The target is a bacterial protein-glutamate methylesterase: MEKQNIVVLGISTGGPKTLREFFNGFPLLDASIVLVQHMMKCANKSLCTTLNSVTKMEIKIACHGETMQPGVVYFAPSEVHLELRNNKIIQLVNGPKVCYVRPAVDVTMKSVRKTNEDNITGVIMTGMGKDGAEGISHIKSIGGVTYAQDENSSVIWGMPKAAIYTGNVDFVLTPIGIRNKLISQLGRLSD

The starting design is a 65-residue minibinder: MPRREDIEERIRELPQLATSLEHIIYIFERARKARGDRRRYRRLLREARTNLARFRRQFRRFLRQ

Co-folded model of the target and the binder:
């Protein structure tokens, strides 16, 4: 089995601005990123287009059944949940709301499985509520590295706070700090 | 009076509305800054207006709850 680096990033209120800062100048990271932004479907494509314009990574709406590739950000489409099969195949699944949202960060994070090969990272940034707290605990339990955005840089320090209070967050940093850690730990694909 | 669970559902819907509107406002601001580039201005304004029209329909559903 080929090793892969997987990042699941959960974000909500204040997310679009935070993501523009996070992805601005972001290199071609040697990882697949699943981005779960709580938002209405009406703005999914527009946000992806905006983010794609500021980074070397490809940012696209996740398609059901596709195999993830390094250097790509898979935006979880609104109104369905996103799960990973075998840590690499995107499954868009119908189901009830979780934490009153769909997609839920918890659903995506809990779908990731422990393997000997894969490098797993969970990231929770600004948002209201607690979605991602159970997911962060799961990521930590399977040997993944976990990050949460700090209070001072958060637009709404709810989701990061809930994640931190599980006791399962390894690093509490600014969005730029988290970005820098990801680059140093996961490396870049060739320019 | 709504039950506690009903209030929680309403509160949790607000972030999705707020997040979407936040991005739409940003696209309008980008259009305003692009007024000197007519092609870019028109593209951004069309994008913003399309997203706002869809948001308006979704927001009306939220208000009826």
């Amino acid at each position: 089995m080929e090793k892969q680096n997987i990042v699941v990033l959960g974000i909500s209120t204040g997310g679009p601005k935070t993501l523009r800062e996070f992805f601005n100048g972001f290199p071609l990271l040697d990882a697949s990123i699943v981005l779960v932004q709580h938002m209405m479907k009406c703005a999914n494509k527009s946000l992806c287009t905006t983010l794609n314009s500021v980074t070397k990574m490809e940012i696209k709406i996740a398609c059901h059944g596709e195999t993830m590739q390094p250097g790509v950000v898979y935006f979880a489409p609104s109104e369905v949940h996103l799960e990973l099969r075998n840590n690499k195949i995107i499954q868009l699944v119908n189901g009830p709301k979780v934490c009153y949202v769909r997609p839920a960060v918890d659903v995506t994070m809990k779908s990731v499985r422990k393997t000997n090969e894969d490098n797993i990272t969970g990231v929770i940034m600004t948002g209201m509520g607690k979605d991602g707290a159970e997911g962060i605990s799961h990521i930590k339990s399977i040997g993944g590295v976990t990050y949460a955005q700090d209070e001072n840089s958060s637009v709404i320090w709810g989701m990061p706070k809930a994640a931190i209070y599980t006791g399962n967050v390894d690093f509490v940093l600014t969005p730029i700090g988290i970005r820098n850690k990801l680059i140093s730990q996961l490396g870049r694909l060739s320019d | 009076m709504p039950r506690r669970e009903d209030i929680e559902e309403r509160i949790r819907e607000l972030p999705q509305l707020a997040t979407s509107l936040e991005h739409i406002i940003y696209i309008f601001e980008r259009a305003r800054k692009a007024r000197g580039d007519r092609r870019r201005y028109r593209r951004l304004l069309r994008e913003a207006r399309t997203n706002l029209a869809r948001f308006r329909r979704q927001f009306r559903r939220f208000l009826r709850q």

All structures and effects on binding here are computed, not measured, and may be mistaken. The binder's first helix runs from the target's Lys97 and Tyr100, past its His38, Met39 and Met40, to its Pro16, Arg20 and Thr50. The second helix lies against target Met40, Cys42 and Ser46. Each design makes substitutions in the incumbent, the best binder so far.

What happens with p.Glu9Ala, p.Gln16Trp, p.Tyr26Leu and p.Gln58Ala?

This design is a far poorer predicted binder. The original side chains rest, respectively, on target Tyr100, His38 and Met39, Arg20, and Met40 and Cys42. Shrinking three while enlarging the other may spoil the fit, but the model cannot place the binder reliably.

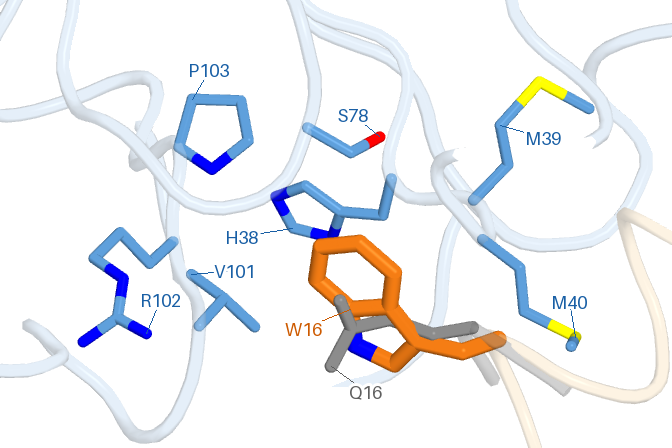
The binder's p.Gln16Trp near target His38, Met39 and Met40, with the old side chain gray, the new one orange and target residues blue. Dashes in these pictures mark polar contacts in a single prediction; the description keeps to bonds found in a majority of the models.

How about p.Glu5Asp, p.Glu9Asp, p.Glu22Gln and p.Asn51Asp?

Predicted affinity increases, and this becomes the incumbent. On the second helix, Asp51 hydrogen-bonds to target Ser46, which Asn51 only brushed, while binder Glu47 gives up its bond to that serine. A carboxylate is a good acceptor for a hydroxyl, so this may help. Otherwise contacts thin out: Gln22 lets go of target Gly14, Pro16 and Lys17, Asp9 only grazes target Tyr100, and position 5 stays free.

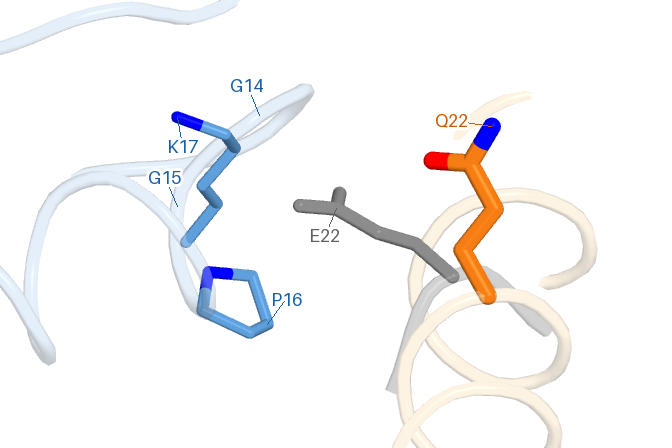
The binder's p.Glu22Gln beside target Gly14, Pro16 and Lys17.

What do p.Ser20His, p.Glu47Arg, p.Arg54Phe and p.Phe55Tyr do?

They are predicted to diminish binding sharply, and no dependable pose emerges. In the incumbent, Ser20 hydrogen-bonds to the backbone of target Met40, Glu47 touches target Ser46, and Arg54 and Phe55 lie on target Cys42. A ring may not fit where the serine sits.

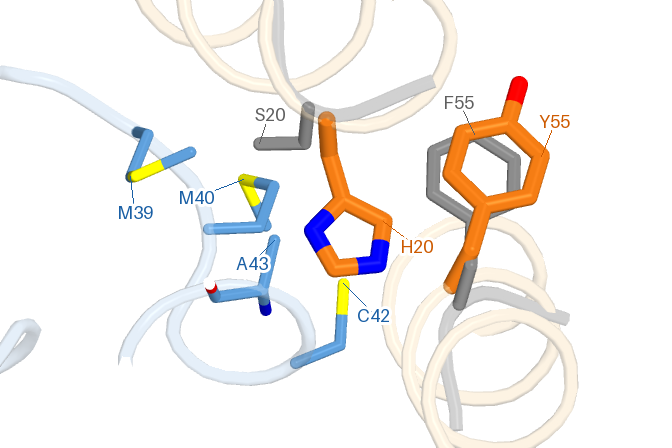
The binder's p.Ser20His and p.Phe55Tyr, laid onto the incumbent's pose near target Met40 and Cys42.

And p.Glu47Met with p.Arg54Glu?

The pair is computed to be highly unfavorable. Glu47 and Arg54 normally meet target Ser46 and Cys42, but the new binder's position is uncertain, so contacts cannot say which change matters.

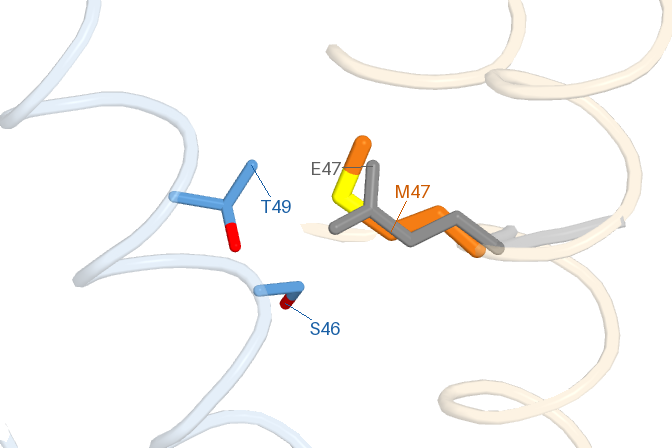
The binder's p.Glu47Met, overlaid on the incumbent's pose beside target Ser46 and Thr49.

What follows from p.Glu13Val, p.Ser20Phe, p.Asp51Glu and p.Phe55Tyr?

Predicted affinity decreases steeply, with no trustworthy pose. The replaced residues supply a salt bridge to target Lys97, hydrogen bonds to the target's Met40 backbone and Ser46, and packing on its Cys42. Neither valine nor phenylalanine can reproduce such polar bonds, which may contribute.

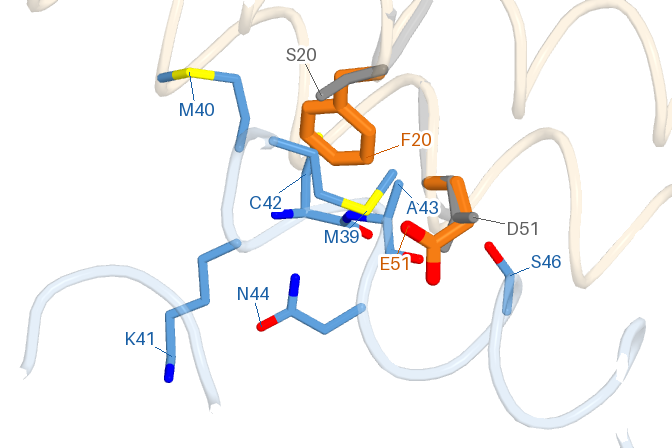
The binder's p.Ser20Phe and p.Asp51Glu, set on the incumbent's pose near target Met40, Cys42 and Ser46.

What comes of p.Glu13Gln and p.Gln16Ile?

The result is a better predicted binder and the new incumbent. Gln13 trades the salt bridge with target Lys97 for a hydrogen bond to the backbone of target Tyr100, and binder Asp9 takes over the lysine. Ile16 covers target His38 and Met39 as glutamine did, with a nonpolar surface that plausibly suits them better. Binder His23 and Phe55 also gain packing on target Met39 and Met40, respectively. Neither substitution can be credited alone.

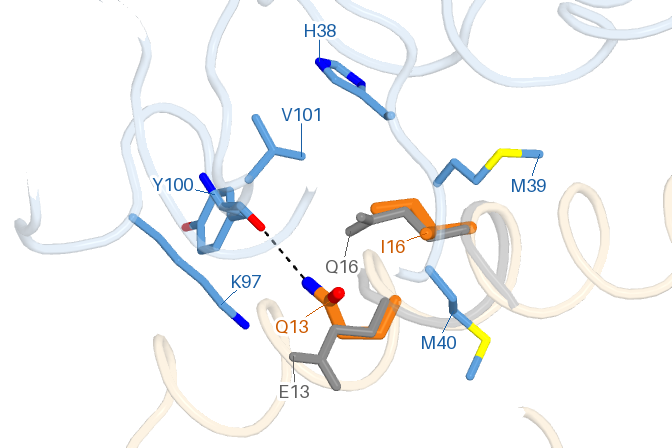
The binder's p.Gln16Ile and p.Glu13Gln among target His38, Met39, Lys97 and Tyr100.

How do p.Asp5Asn, p.Glu8Asp, p.Ser20Asp and p.Glu47Leu fare?

Together they are computed to be strongly unfavorable. Asp20 keeps the bond to the target's Met40 backbone but also presses on its Met39 and Cys42, a possibly costly place for a charge. Asp8 and Asn5 draw back from target Tyr100, while Leu47 still touches target Ser46. Binder Gln13 and Arg30 lose their hydrogen bonds to target Tyr100 and Thr50.

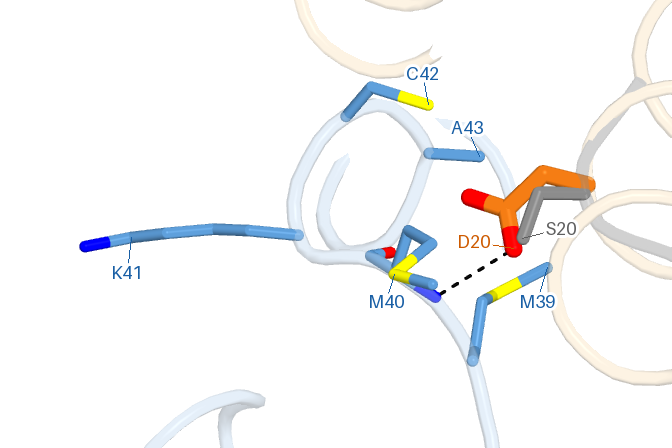
The binder's p.Ser20Asp beside target Met39, Met40 and Cys42.

What about p.Asp9Glu, p.Arg12Tyr, p.Gln13Glu and p.Gln58Arg?

These make a much poorer predicted binder. Glu9 retains the salt bridge to target Lys97, and Tyr12 spreads from target Tyr100 onto Met128 and Gly129. However, Glu13 loses the bond to the target's Tyr100 backbone, and Arg58 loses those to its Cys42 backbone and Glu79. The added packing apparently cannot compensate.

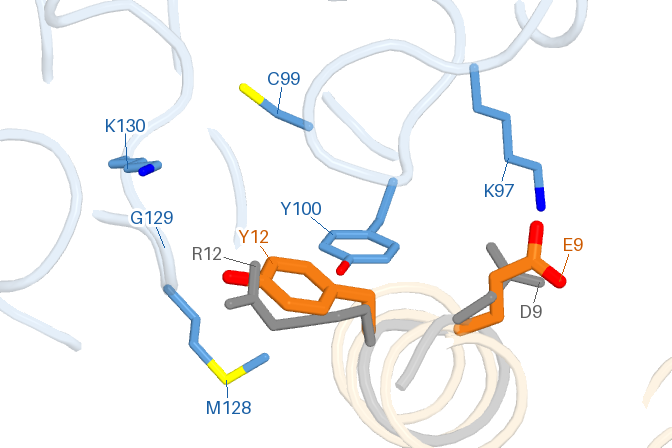
The binder's p.Arg12Tyr and p.Asp9Glu near target Lys97, Tyr100 and Met128.

What if p.Asp5Glu, p.Asp9Glu, p.Ile16Gln and p.Asp51Asn restore four starting residues?

Predicted affinity decreases greatly. Glu5 makes no lasting contact, Glu9 only skims target Lys97, and Asn51 hands the bond with target Ser46 back to binder Glu47. Gln16 adds target Met40 to its contacts, yet binder Gln13 loses its backbone bond, and binder His23 and Phe55 lose their methionine packing. These interactions seem to depend on one another.

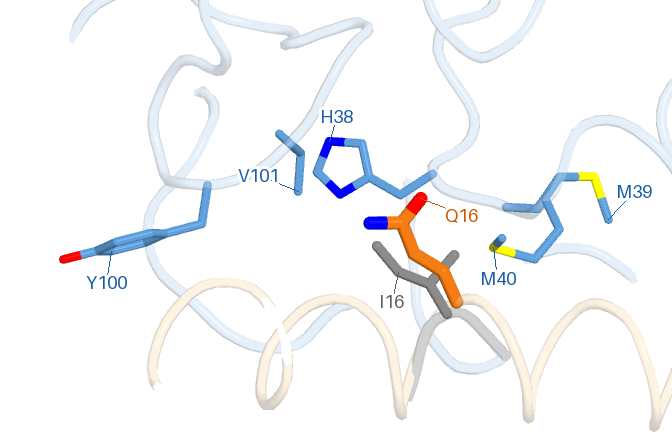
The binder's p.Ile16Gln beside target His38, Met39 and Met40.

What is the effect of p.Arg3Thr and p.Tyr26Trp?

Predicted binding is essentially unchanged, so the incumbent stays. Position 3, in a loop, remains clear of the target. Trp26 keeps tyrosine's contact with target Arg20 and reaches target Thr50, which binder His23 relinquishes, perhaps an even exchange.

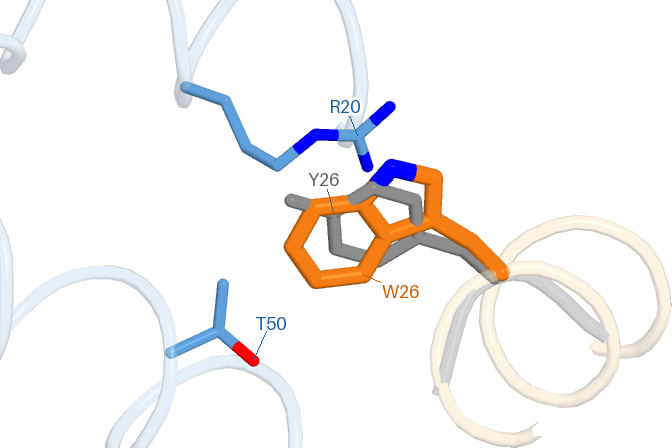
The binder's p.Tyr26Trp next to target Arg20 and Thr50.

And of p.Arg12His with p.Arg54Met?

They are computed to be about neutral and are not kept. His12 lies on target Tyr100 and Met54 on target Cys42, as the arginines did, suggesting that neither contact needs arginine's charge.

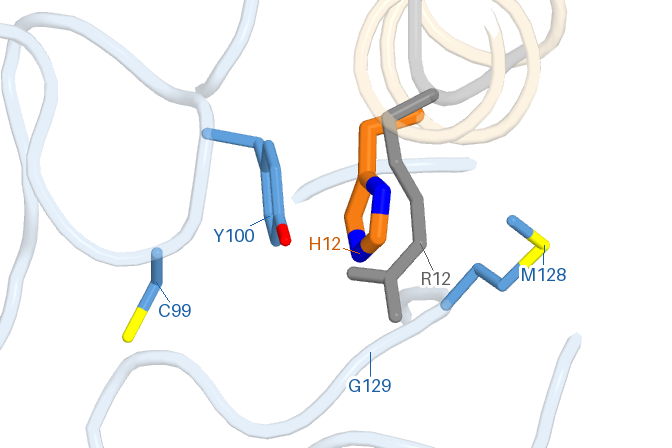
The binder's p.Arg12His beside target Tyr100.

Where do p.Glu8Lys, p.Asp9Asn, p.Gln13Asn and p.Leu17Ile lead?

Predicted affinity holds roughly steady, and the incumbent remains. Lys8 leaves target Tyr100, and the asparagines forfeit the bonds to target Lys97 and the Tyr100 backbone, while Ile17 stays on target Met40. New contacts from binder Thr19 to the target's Gly14 backbone and from binder Gln58 to its Cys42 may offset the losses.

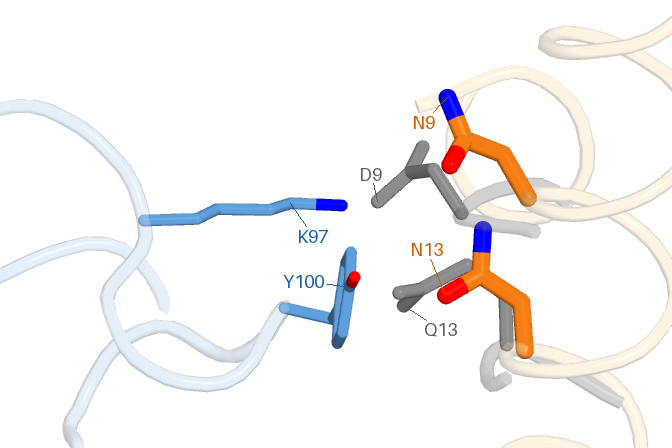
The binder's p.Gln13Asn and p.Asp9Asn near target Lys97 and Tyr100.

What do p.Asp5Trp and p.Ile16Trp bring?

They are predicted to diminish binding greatly. Trp5 finds no steady partner. Trp16 reaches beyond target His38 and Met39 to Met40, Val101, Arg102 and Pro103, but binder Gln13 loses its backbone bond, and binder His23 and Phe55 slip off the target methionines. The large ring may wedge its neighbors away.

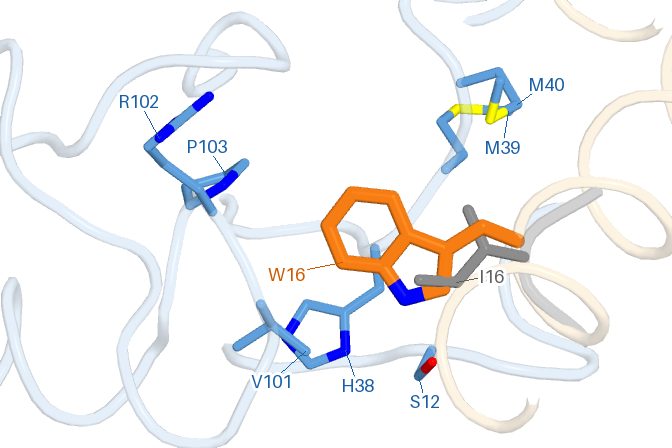
The binder's p.Ile16Trp among target His38, Met39, Met40, Val101, Arg102 and Pro103.

How does p.Arg12Glu combine with p.Glu47Asp?

The combination is a poorer predicted binder. Glu12 still rests on target Tyr100, but Asp47 no longer reaches target Ser46. Either that lost contact or the added negative charge could be responsible.

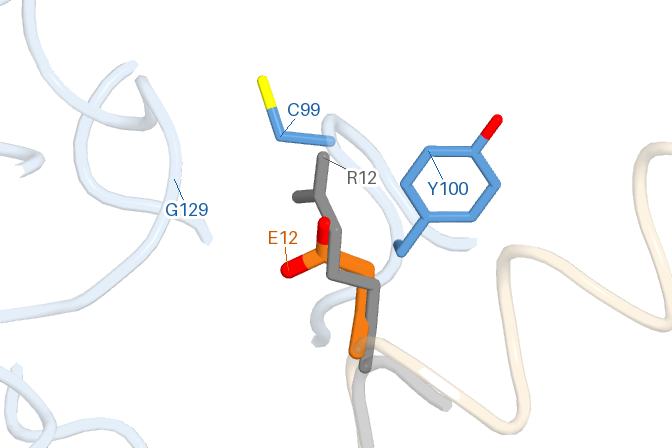
The binder's p.Arg12Glu beside target Cys99, Tyr100 and Gly129.

What happens with p.Arg54Glu and p.Gln58Arg?

The pair is computed to be unfavorable. Glu54 stays on target Cys42, and Arg58 turns the hydrogen bond with target Glu79 into a salt bridge. However, Arg58 loses the bond to the target's Cys42 backbone, and binder Phe55 leaves that cysteine, which may outweigh the charge pairing.

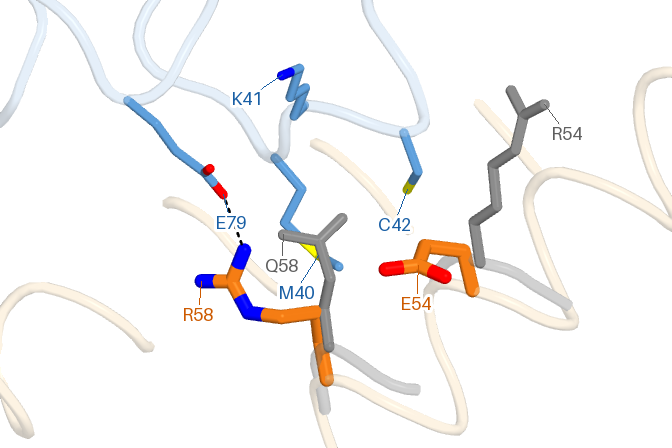
The binder's p.Gln58Arg and p.Arg54Glu near target Met40, Cys42 and Glu79.

The best design overall carries p.Glu5Asp, p.Glu9Asp, p.Glu13Gln, p.Gln16Ile, p.Glu22Gln and p.Asn51Asp. It is a far better predicted binder than the start, with a confidently modelled interface: MPRRDDIEDRIRQLPILATSLQHIIYIFERARKARGDRRRYRRLLREARTDLARFRRQFRRFLRQ

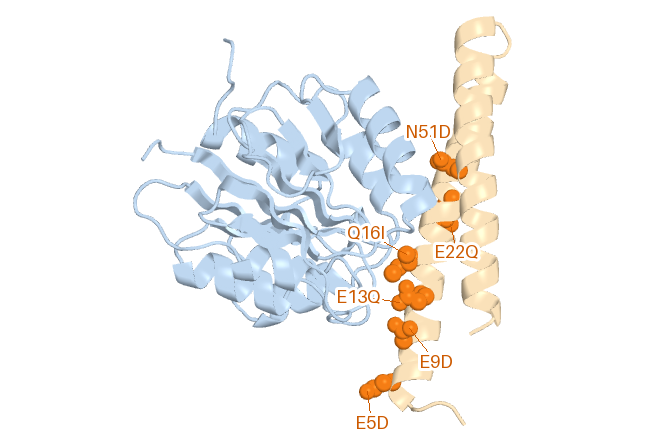
The final complex, with the target pale blue, the binder pale orange and side chains that differ from the start as orange spheres.

What does this target want from a binder?

Substitutions always came in groups, so preferences at single positions are inferences. The predictions favor close packing around the target's stretch from His38 to Cys42: moderately sized nonpolar residues at binder positions 16 and 17, small Ser20 bonded to the Met40 backbone, Phe55, and Gln58 bonded to the Cys42 backbone and Glu79. At target Ser46 they favor binder His23 and Asp51 as hydrogen-bond partners, with Glu47 alongside. An aromatic residue at binder position 26 covers target Arg20, and binder Arg30 bonds to target Thr50.

Binder Asp9 and Gln13 suit target Lys97 and Tyr100, though their bonds appear replaceable. The binder also tolerates histidine at 12 and methionine at 54. The predictions argue against tryptophan at 16, bulk or charge at 20, replacing Glu47, glutamate at 54 and arginine at 58, and against any added contact that costs the surrounding packing and backbone hydrogen bonds.